Q: The target is a DUF3768 domain-containing protein from the Rhizobium/Agrobacterium group.

Target sequence: MEKVVDPKIFRIRYLNDELRTEGSCRNGRVVAAGRLAQEHEKIGAVAAAVAAFDEWSDGDDPYGEHDFGKLDVDGEAVIWKIDYFSLDELHGSDHPEDPNVTVRILTLMFAEDY

Starting antibody Fv, numbered sequentially along each chain: VH: QVQLQESGPGLVAPSQSLSITCTVSGFSLTLKDVNWVRQPPGKGLEWLGMITLNGYAYYNSALKSRLSISKDNSKSQVFLKMNSLHTDDTARYYCARGGIRYLEYWGQGTTLTVSS VL: DIVLTQSPASLSASVGETVTITCRASGNIYGVLAWYQQKQGKSPQLLVYSASKLADGVPSRFSGSGSGTQYSLKINSLQPEDFGSYYCQHERRGLYTFGGGTKLEIK

In silico complex, binder last:
Amino acid sequence: MEKVVDPKIFRIRYLNDELRTEGSCRNGRVVAAGRLAQEHEKIGAVAAAVAAFDEWSDGDDPYGEHDFGKLDVDGEAVIWKIDYFSLDELHGSDHPEDPNVTVRILTLMFAEDY
Amino acid sequence: QVQLQESGPGLVAPSQSLSITCTVSGFSLTLKDVNWVRQPPGKGLEWLGMITLNGYAYYNSALKSRLSISKDNSKSQVFLKMNSLHTDDTARYYCARGGIRYLEYWGQGTTLTVSS
Amino acid sequence: DIVLTQSPASLSASVGETVTITCRASGNIYGVLAWYQQKQGKSPQLLVYSASKLADGVPSRFSGSGSGTQYSLKINSLQPEDFGSYYCQHERRGLYTFGGGTKLEIK
């Protein structure tokens, strides 16, 4: 029987969902990469679809932190992922559960680019 | 057609700095994360760090005070820099790329010897 | 911080035998584990990802399994080309970790 789920997972999930669904959070950024970054007319629809994403799987989200997903948007496969950095952005964050010391970056891109 | 190729100085004196270049082809550095891994002679693999598509890096916590990873997207090059070398840094250095959470494509590696 | 401990550190086996290599994690890693093969003088090659999924081109005699903190790589009907070193690997939040390796020698 599994004992206790790491409470940091729930905090990280909350912060990741806030950035994904609201488009912003403390020290959070949303960026487009690849072809999507150049197709400005599609960014809004992709961001909206990613905000509505709820098809979590063990393969893509094994910890339940909601830091990666794949979906179809208007016939095009999209991926999104979240990374965590220190405030000076020189290394990964040691405390991704703390938005006061973490830069959180959500990247949106077409899957063909990834 | 994905390829990664490491190049470096081969031999460096202790206390000096290392600079190794990974030249990539078949993909864009604006779209993929690239990792550095080393292997001392006769020993196992040690992850050093990863530079993300956005240009920010994650580092092995034990080494991060001596490491710097950067890239030049237009030249398709990733750079590993390591300061304050000593003989335990002798190893084969690899760059590698993969999907989420794993490393599918590896360079051939380049050997660094740290010796006086 | 997750530490991966592989066992055995080395083993010898004959062609045609079945071998199992283990990787233990210091905490639950939820199936986020890969296996690599490294032949002498060559770069590592991905064999298994997500604990049990075979990478493209990997023969079906290889299989990965496990959950929680215990994971295994099984090689059925060992072939001469299977000798070399095997490494497990985990990633979480951008940080990668390798196990210490298992050297497989063919008798």

A: Every structure and binding outcome discussed here is a computed prediction, not a measurement.

Q: What does heavy-chain Y58L do?

A: Predicted affinity decreases sharply. In CDR-H2, Y58 lies against target D83, F85 and G92 and hydrogen-bonds to D83 and the Y84 backbone. Leucine, with neither ring nor hydroxyl, keeps only the G92 contact. The salt bridge from heavy-chain K64 to target D94 also disappears.

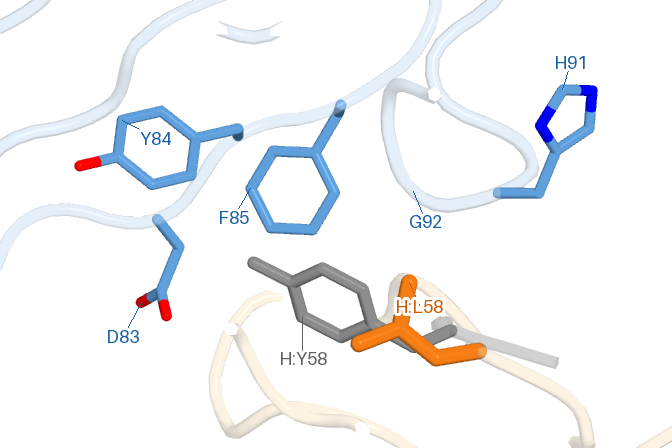
Heavy-chain Y58L, with the old side chain gray, the new one orange, and target D83, Y84, F85, H91 and G92 blue. Dashes in these pictures mark polar contacts in a single prediction; the text counts only contacts that most of the models share.

Q: And heavy-chain Y58N?

A: The calculation disfavors it. Asparagine hydrogen-bonds to the backbone of target G92 but seems too short to replace tyrosine's contacts with D83, Y84 and F85. The heavy-chain K64 salt bridge is lost again.

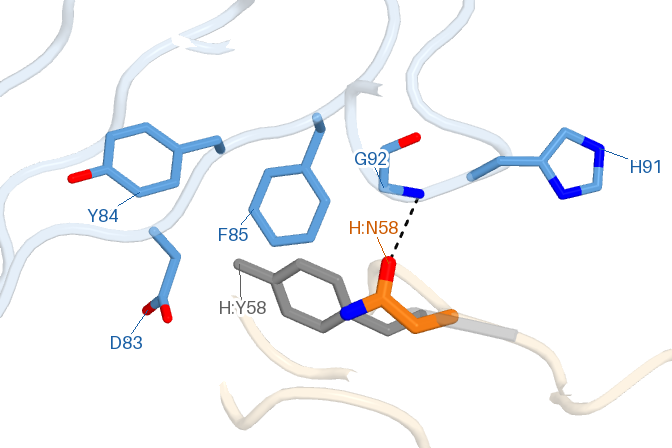
Heavy-chain Y58N beside target D83, Y84, F85 and G92.

Q: How does heavy-chain I100P fare?

A: The predicted effect is strongly negative. This CDR-H3 position still meets target F68 and adds Y114, while light-chain V32 loses target Y63. Proline may constrain the loop unfavorably, though the contacts alone hardly explain so large a drop.

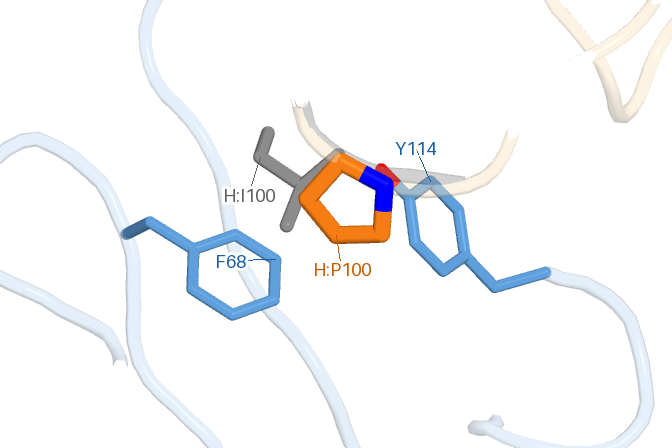
Heavy-chain I100P with target F68 and Y114.

Q: What about heavy-chain L31M?

A: Predicted affinity is essentially unchanged, so leucine stays. Methionine keeps this CDR-H1 position against target D113 and trades M109 for G34, suggesting room for another hydrophobic side chain of similar size.

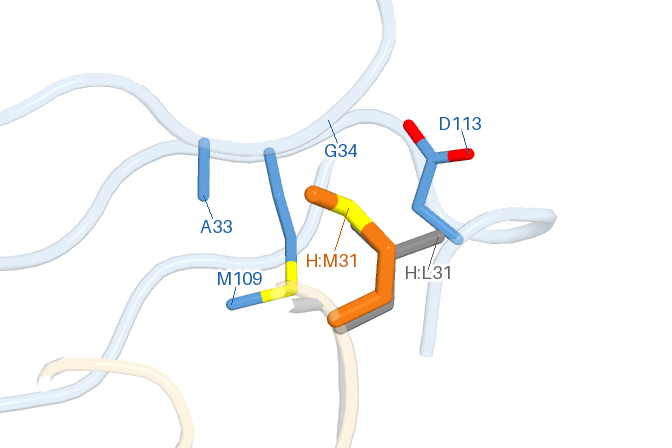
Heavy-chain L31M near target A33, G34, M109 and D113.

Q: What if heavy-chain Y58H comes with light-chain R93D?

A: This mutant is strongly disfavored by the calculation. Histidine retains target F85 and G92 but loses tyrosine's hydrogen bonds. In CDR-L3, aspartate replaces a salt bridge to target E65 with a negative charge near E65 and D67, which probably repel it. Either mutation could account for the decline.

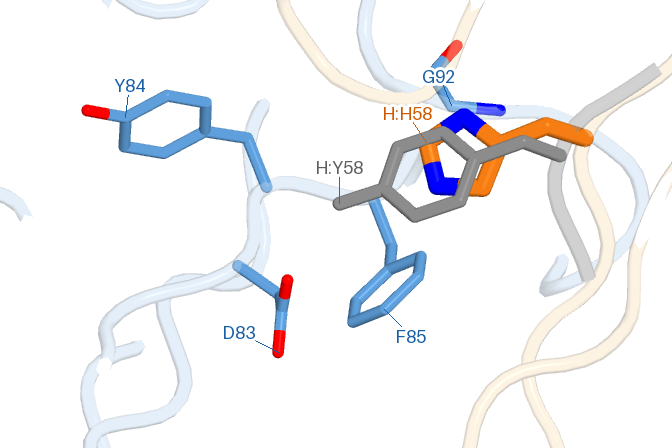
Heavy-chain Y58H with target D83, Y84, F85 and G92.

Q: What happens with heavy-chain G99K?

A: Predicted affinity increases, and this mutant replaces the starting sequence as the best design so far. Glycine and lysine alike only graze target Y114 from CDR-H3, so the contacts leave the gain unexplained.

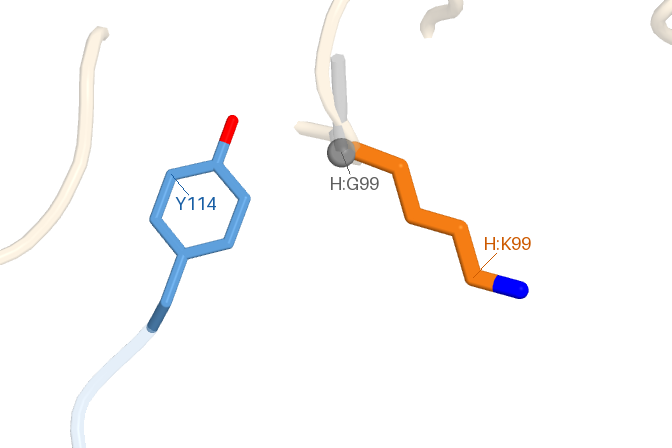
Heavy-chain G99K beside target Y114.

Q: On that background, what does heavy-chain A57L do?

A: It brings a large decrease in predicted affinity. Its backbone still hydrogen-bonds to that of target G92, but neighboring heavy-chain Y58 loses its hold on target D83 and the Y84 backbone. The bulkier side chain may shift this stretch of CDR-H2.

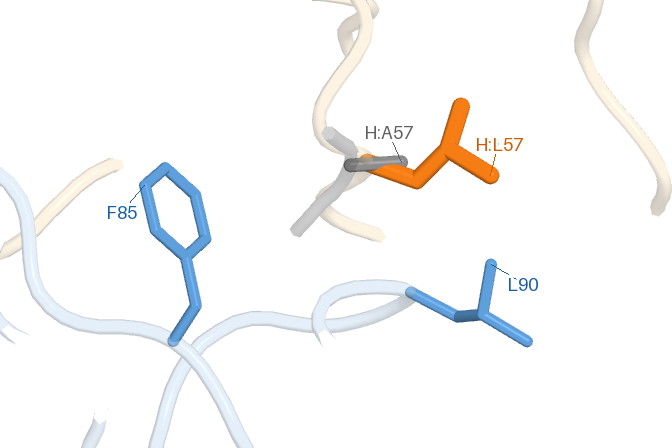
Heavy-chain A57L near target F85 and L90.

Q: And heavy-chain Y56I?

A: The predicted effect is negative. This CDR-H2 tyrosine hydrogen-bonds to target R29 and E89 and rests against F85, E89 and I105. Isoleucine touches F85, E89 and H91 but cannot supply those bonds. Nearby, heavy-chain N54 and Y58 lose their hydrogen bonds to target T107 and D83, respectively.

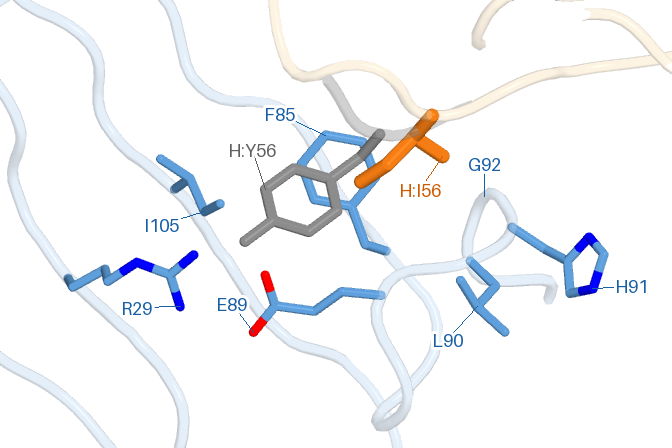
Heavy-chain Y56I among target R29, F85, E89, H91 and I105.

Q: How about heavy-chain Y58P?

A: Predicted affinity decreases steeply. Proline gives up tyrosine's contacts and merely brushes target H91 and G92. The backbone hydrogen bond between heavy-chain A57 and target G92 goes too, suggesting a local distortion.

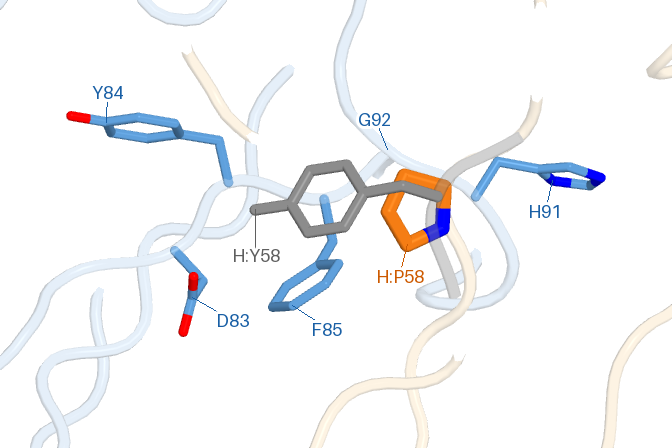
Heavy-chain Y58P with target D83, F85, H91 and G92.

Q: What comes of pairing heavy-chain R101N with light-chain Y30I?

A: The calculation heavily disfavors the pair. In CDR-H3, arginine leans on target P62 and forms a salt bridge with D67, whereas the shorter, neutral asparagine finds no lasting contact. In CDR-L1, isoleucine preserves contact with target P62 and Y63. The lost charge pairing is a plausible cause, but neither mutation is tested alone.

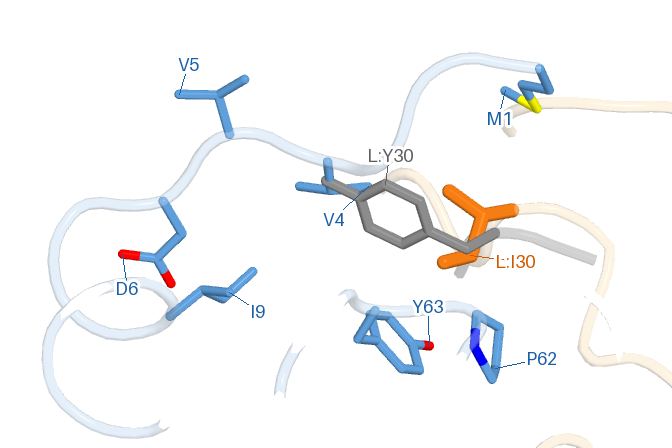
Light-chain Y30I near target I9, P62 and Y63.

Q: And heavy-chain L31A together with heavy-chain Y58K?

A: The predicted effect is large and negative. Alanine keeps target D113 but no longer reaches M109. Lysine touches target F85 and G92 and forms a salt bridge with D83, yet loses the bond to the Y84 backbone. Heavy-chain A57 and K64 also lose their bonds to target G92 and D94. The new charge pairing apparently cannot offset the combined losses.

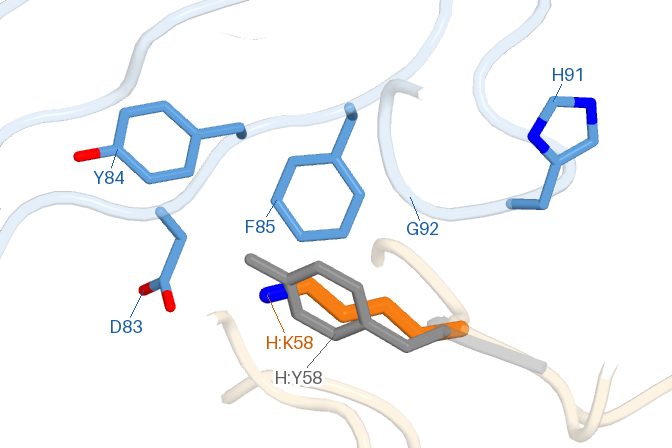
Heavy-chain Y58K beside target D83, Y84, F85 and G92.

Q: What does heavy-chain Y58F do?

A: Predicted affinity decreases greatly. The ring still sits against target F85 and G92, but the hydrogen bonds to D83 and the Y84 backbone vanish, as does the heavy-chain K64 salt bridge. Since phenylalanine lacks only the hydroxyl, that group appears central to tyrosine's role.

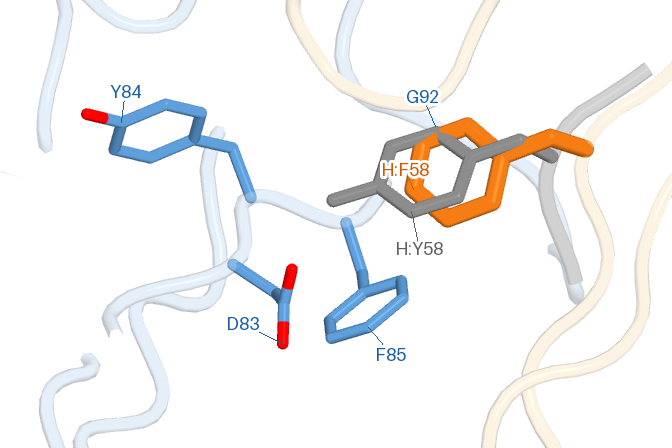
Heavy-chain Y58F with target D83, Y84, F85 and G92.

Q: How does light-chain V32I fare?

A: It is strongly disfavored by the calculation. Either residue contacts target P62 and Y63 from CDR-L1, but with isoleucine, heavy-chain R101 loses target P62, and light-chain R93 trades target I12 for P96. The extra carbon may crowd a snug site, although the size of the penalty is hard to explain.

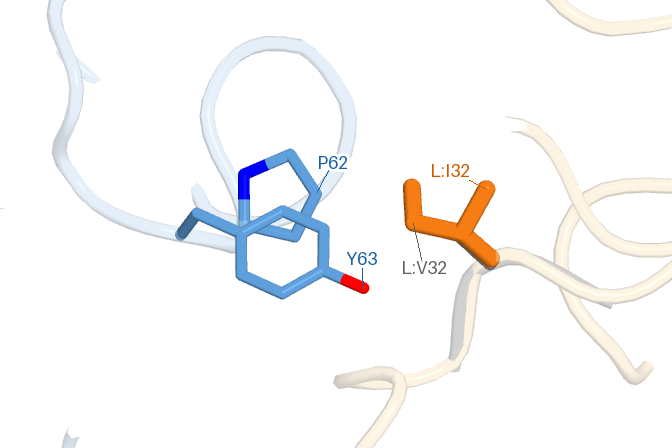
Light-chain V32I beside target P62 and Y63.

Q: What about heavy-chain T52I with heavy-chain A57S?

A: The predicted effect is positive, and both CDR-H2 mutations join G99K in the best design so far. Where threonine only skims target D83 and F85, isoleucine settles against them. Serine preserves the backbone hydrogen bond to target G92, while heavy-chain Y56 loses its bond to target E89. Closer packing could explain the gain, but the mutations' contributions cannot be separated.

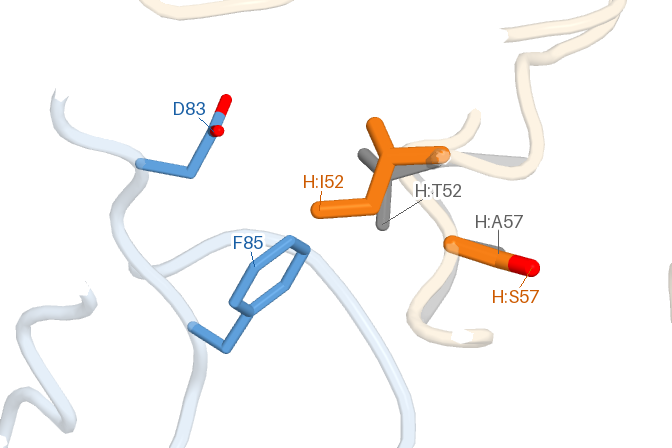
Heavy-chain T52I and A57S with target D83 and F85.

Q: What happens with heavy-chain N54L?

A: Predicted affinity increases, so the mutation is kept. This CDR-H2 position gives up a hydrogen bond to target T107, and leucine makes only glancing contact with V31, I105 and T107. A nonpolar side chain may suit that largely hydrophobic patch, but such light contacts do not establish the reason.

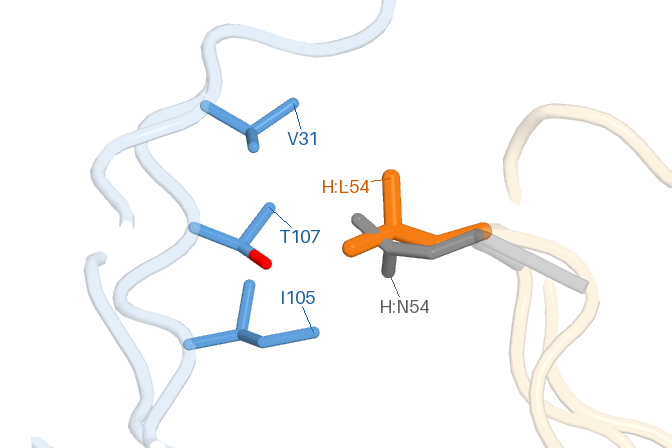
Heavy-chain N54L near target V31, I105 and T107.

Q: Which design is best overall?

A: The one carrying heavy-chain T52I, N54L, A57S and G99K, with the light chain unchanged. Its predicted affinity is far above the starting design's, and its interface is modelled with confidence.

Its sequence: VH: QVQLQESGPGLVAPSQSLSITCTVSGFSLTLKDVNWVRQPPGKGLEWLGMIILLGYSYYNSALKSRLSISKDNSKSQVFLKMNSLHTDDTARYYCARGKIRYLEYWGQGTTLTVSS VL: DIVLTQSPASLSASVGETVTITCRASGNIYGVLAWYQQKQGKSPQLLVYSASKLADGVPSRFSGSGSGTQYSLKINSLQPEDFGSYYCQHERRGLYTFGGGTKLEIK

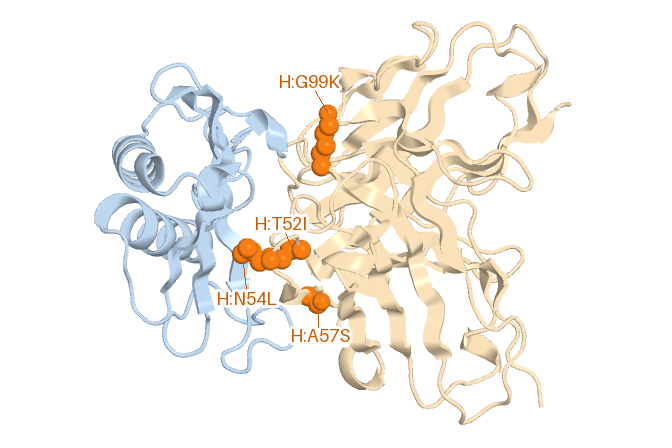
The whole final complex, with the target pale blue, the binder pale orange and the mutated side chains as orange spheres.

Q: What does this target want from a binder?

A: The predictions favor tyrosine at heavy-chain 58, with its ring against target F85 and G92 and its hydroxyl at D83 and the Y84 backbone. Every replacement tried is disfavored, alone or paired. Around it, they favor heavy-chain tyrosine at 56, leucine at 54, and isoleucine at 52 together with a small serine at 57. Lysine is preferred to glycine at heavy-chain 99, for unclear reasons, while heavy-chain 31 accepts leucine or methionine.

The favored design also matches charges: heavy-chain R101 meets target D67, light-chain R92 and R93 meet target E65, and heavy-chain D33 and K64 meet target K81 and D94, though no mutant isolates these pairs. Light-chain Y30, V32 and H90 gather around target Y63.

The predictions argue against proline at heavy-chain 58 or 100, extra bulk such as leucine at heavy-chain 57 or isoleucine at light-chain 32, and, less certainly, removing positive charge opposite target E65 and D67.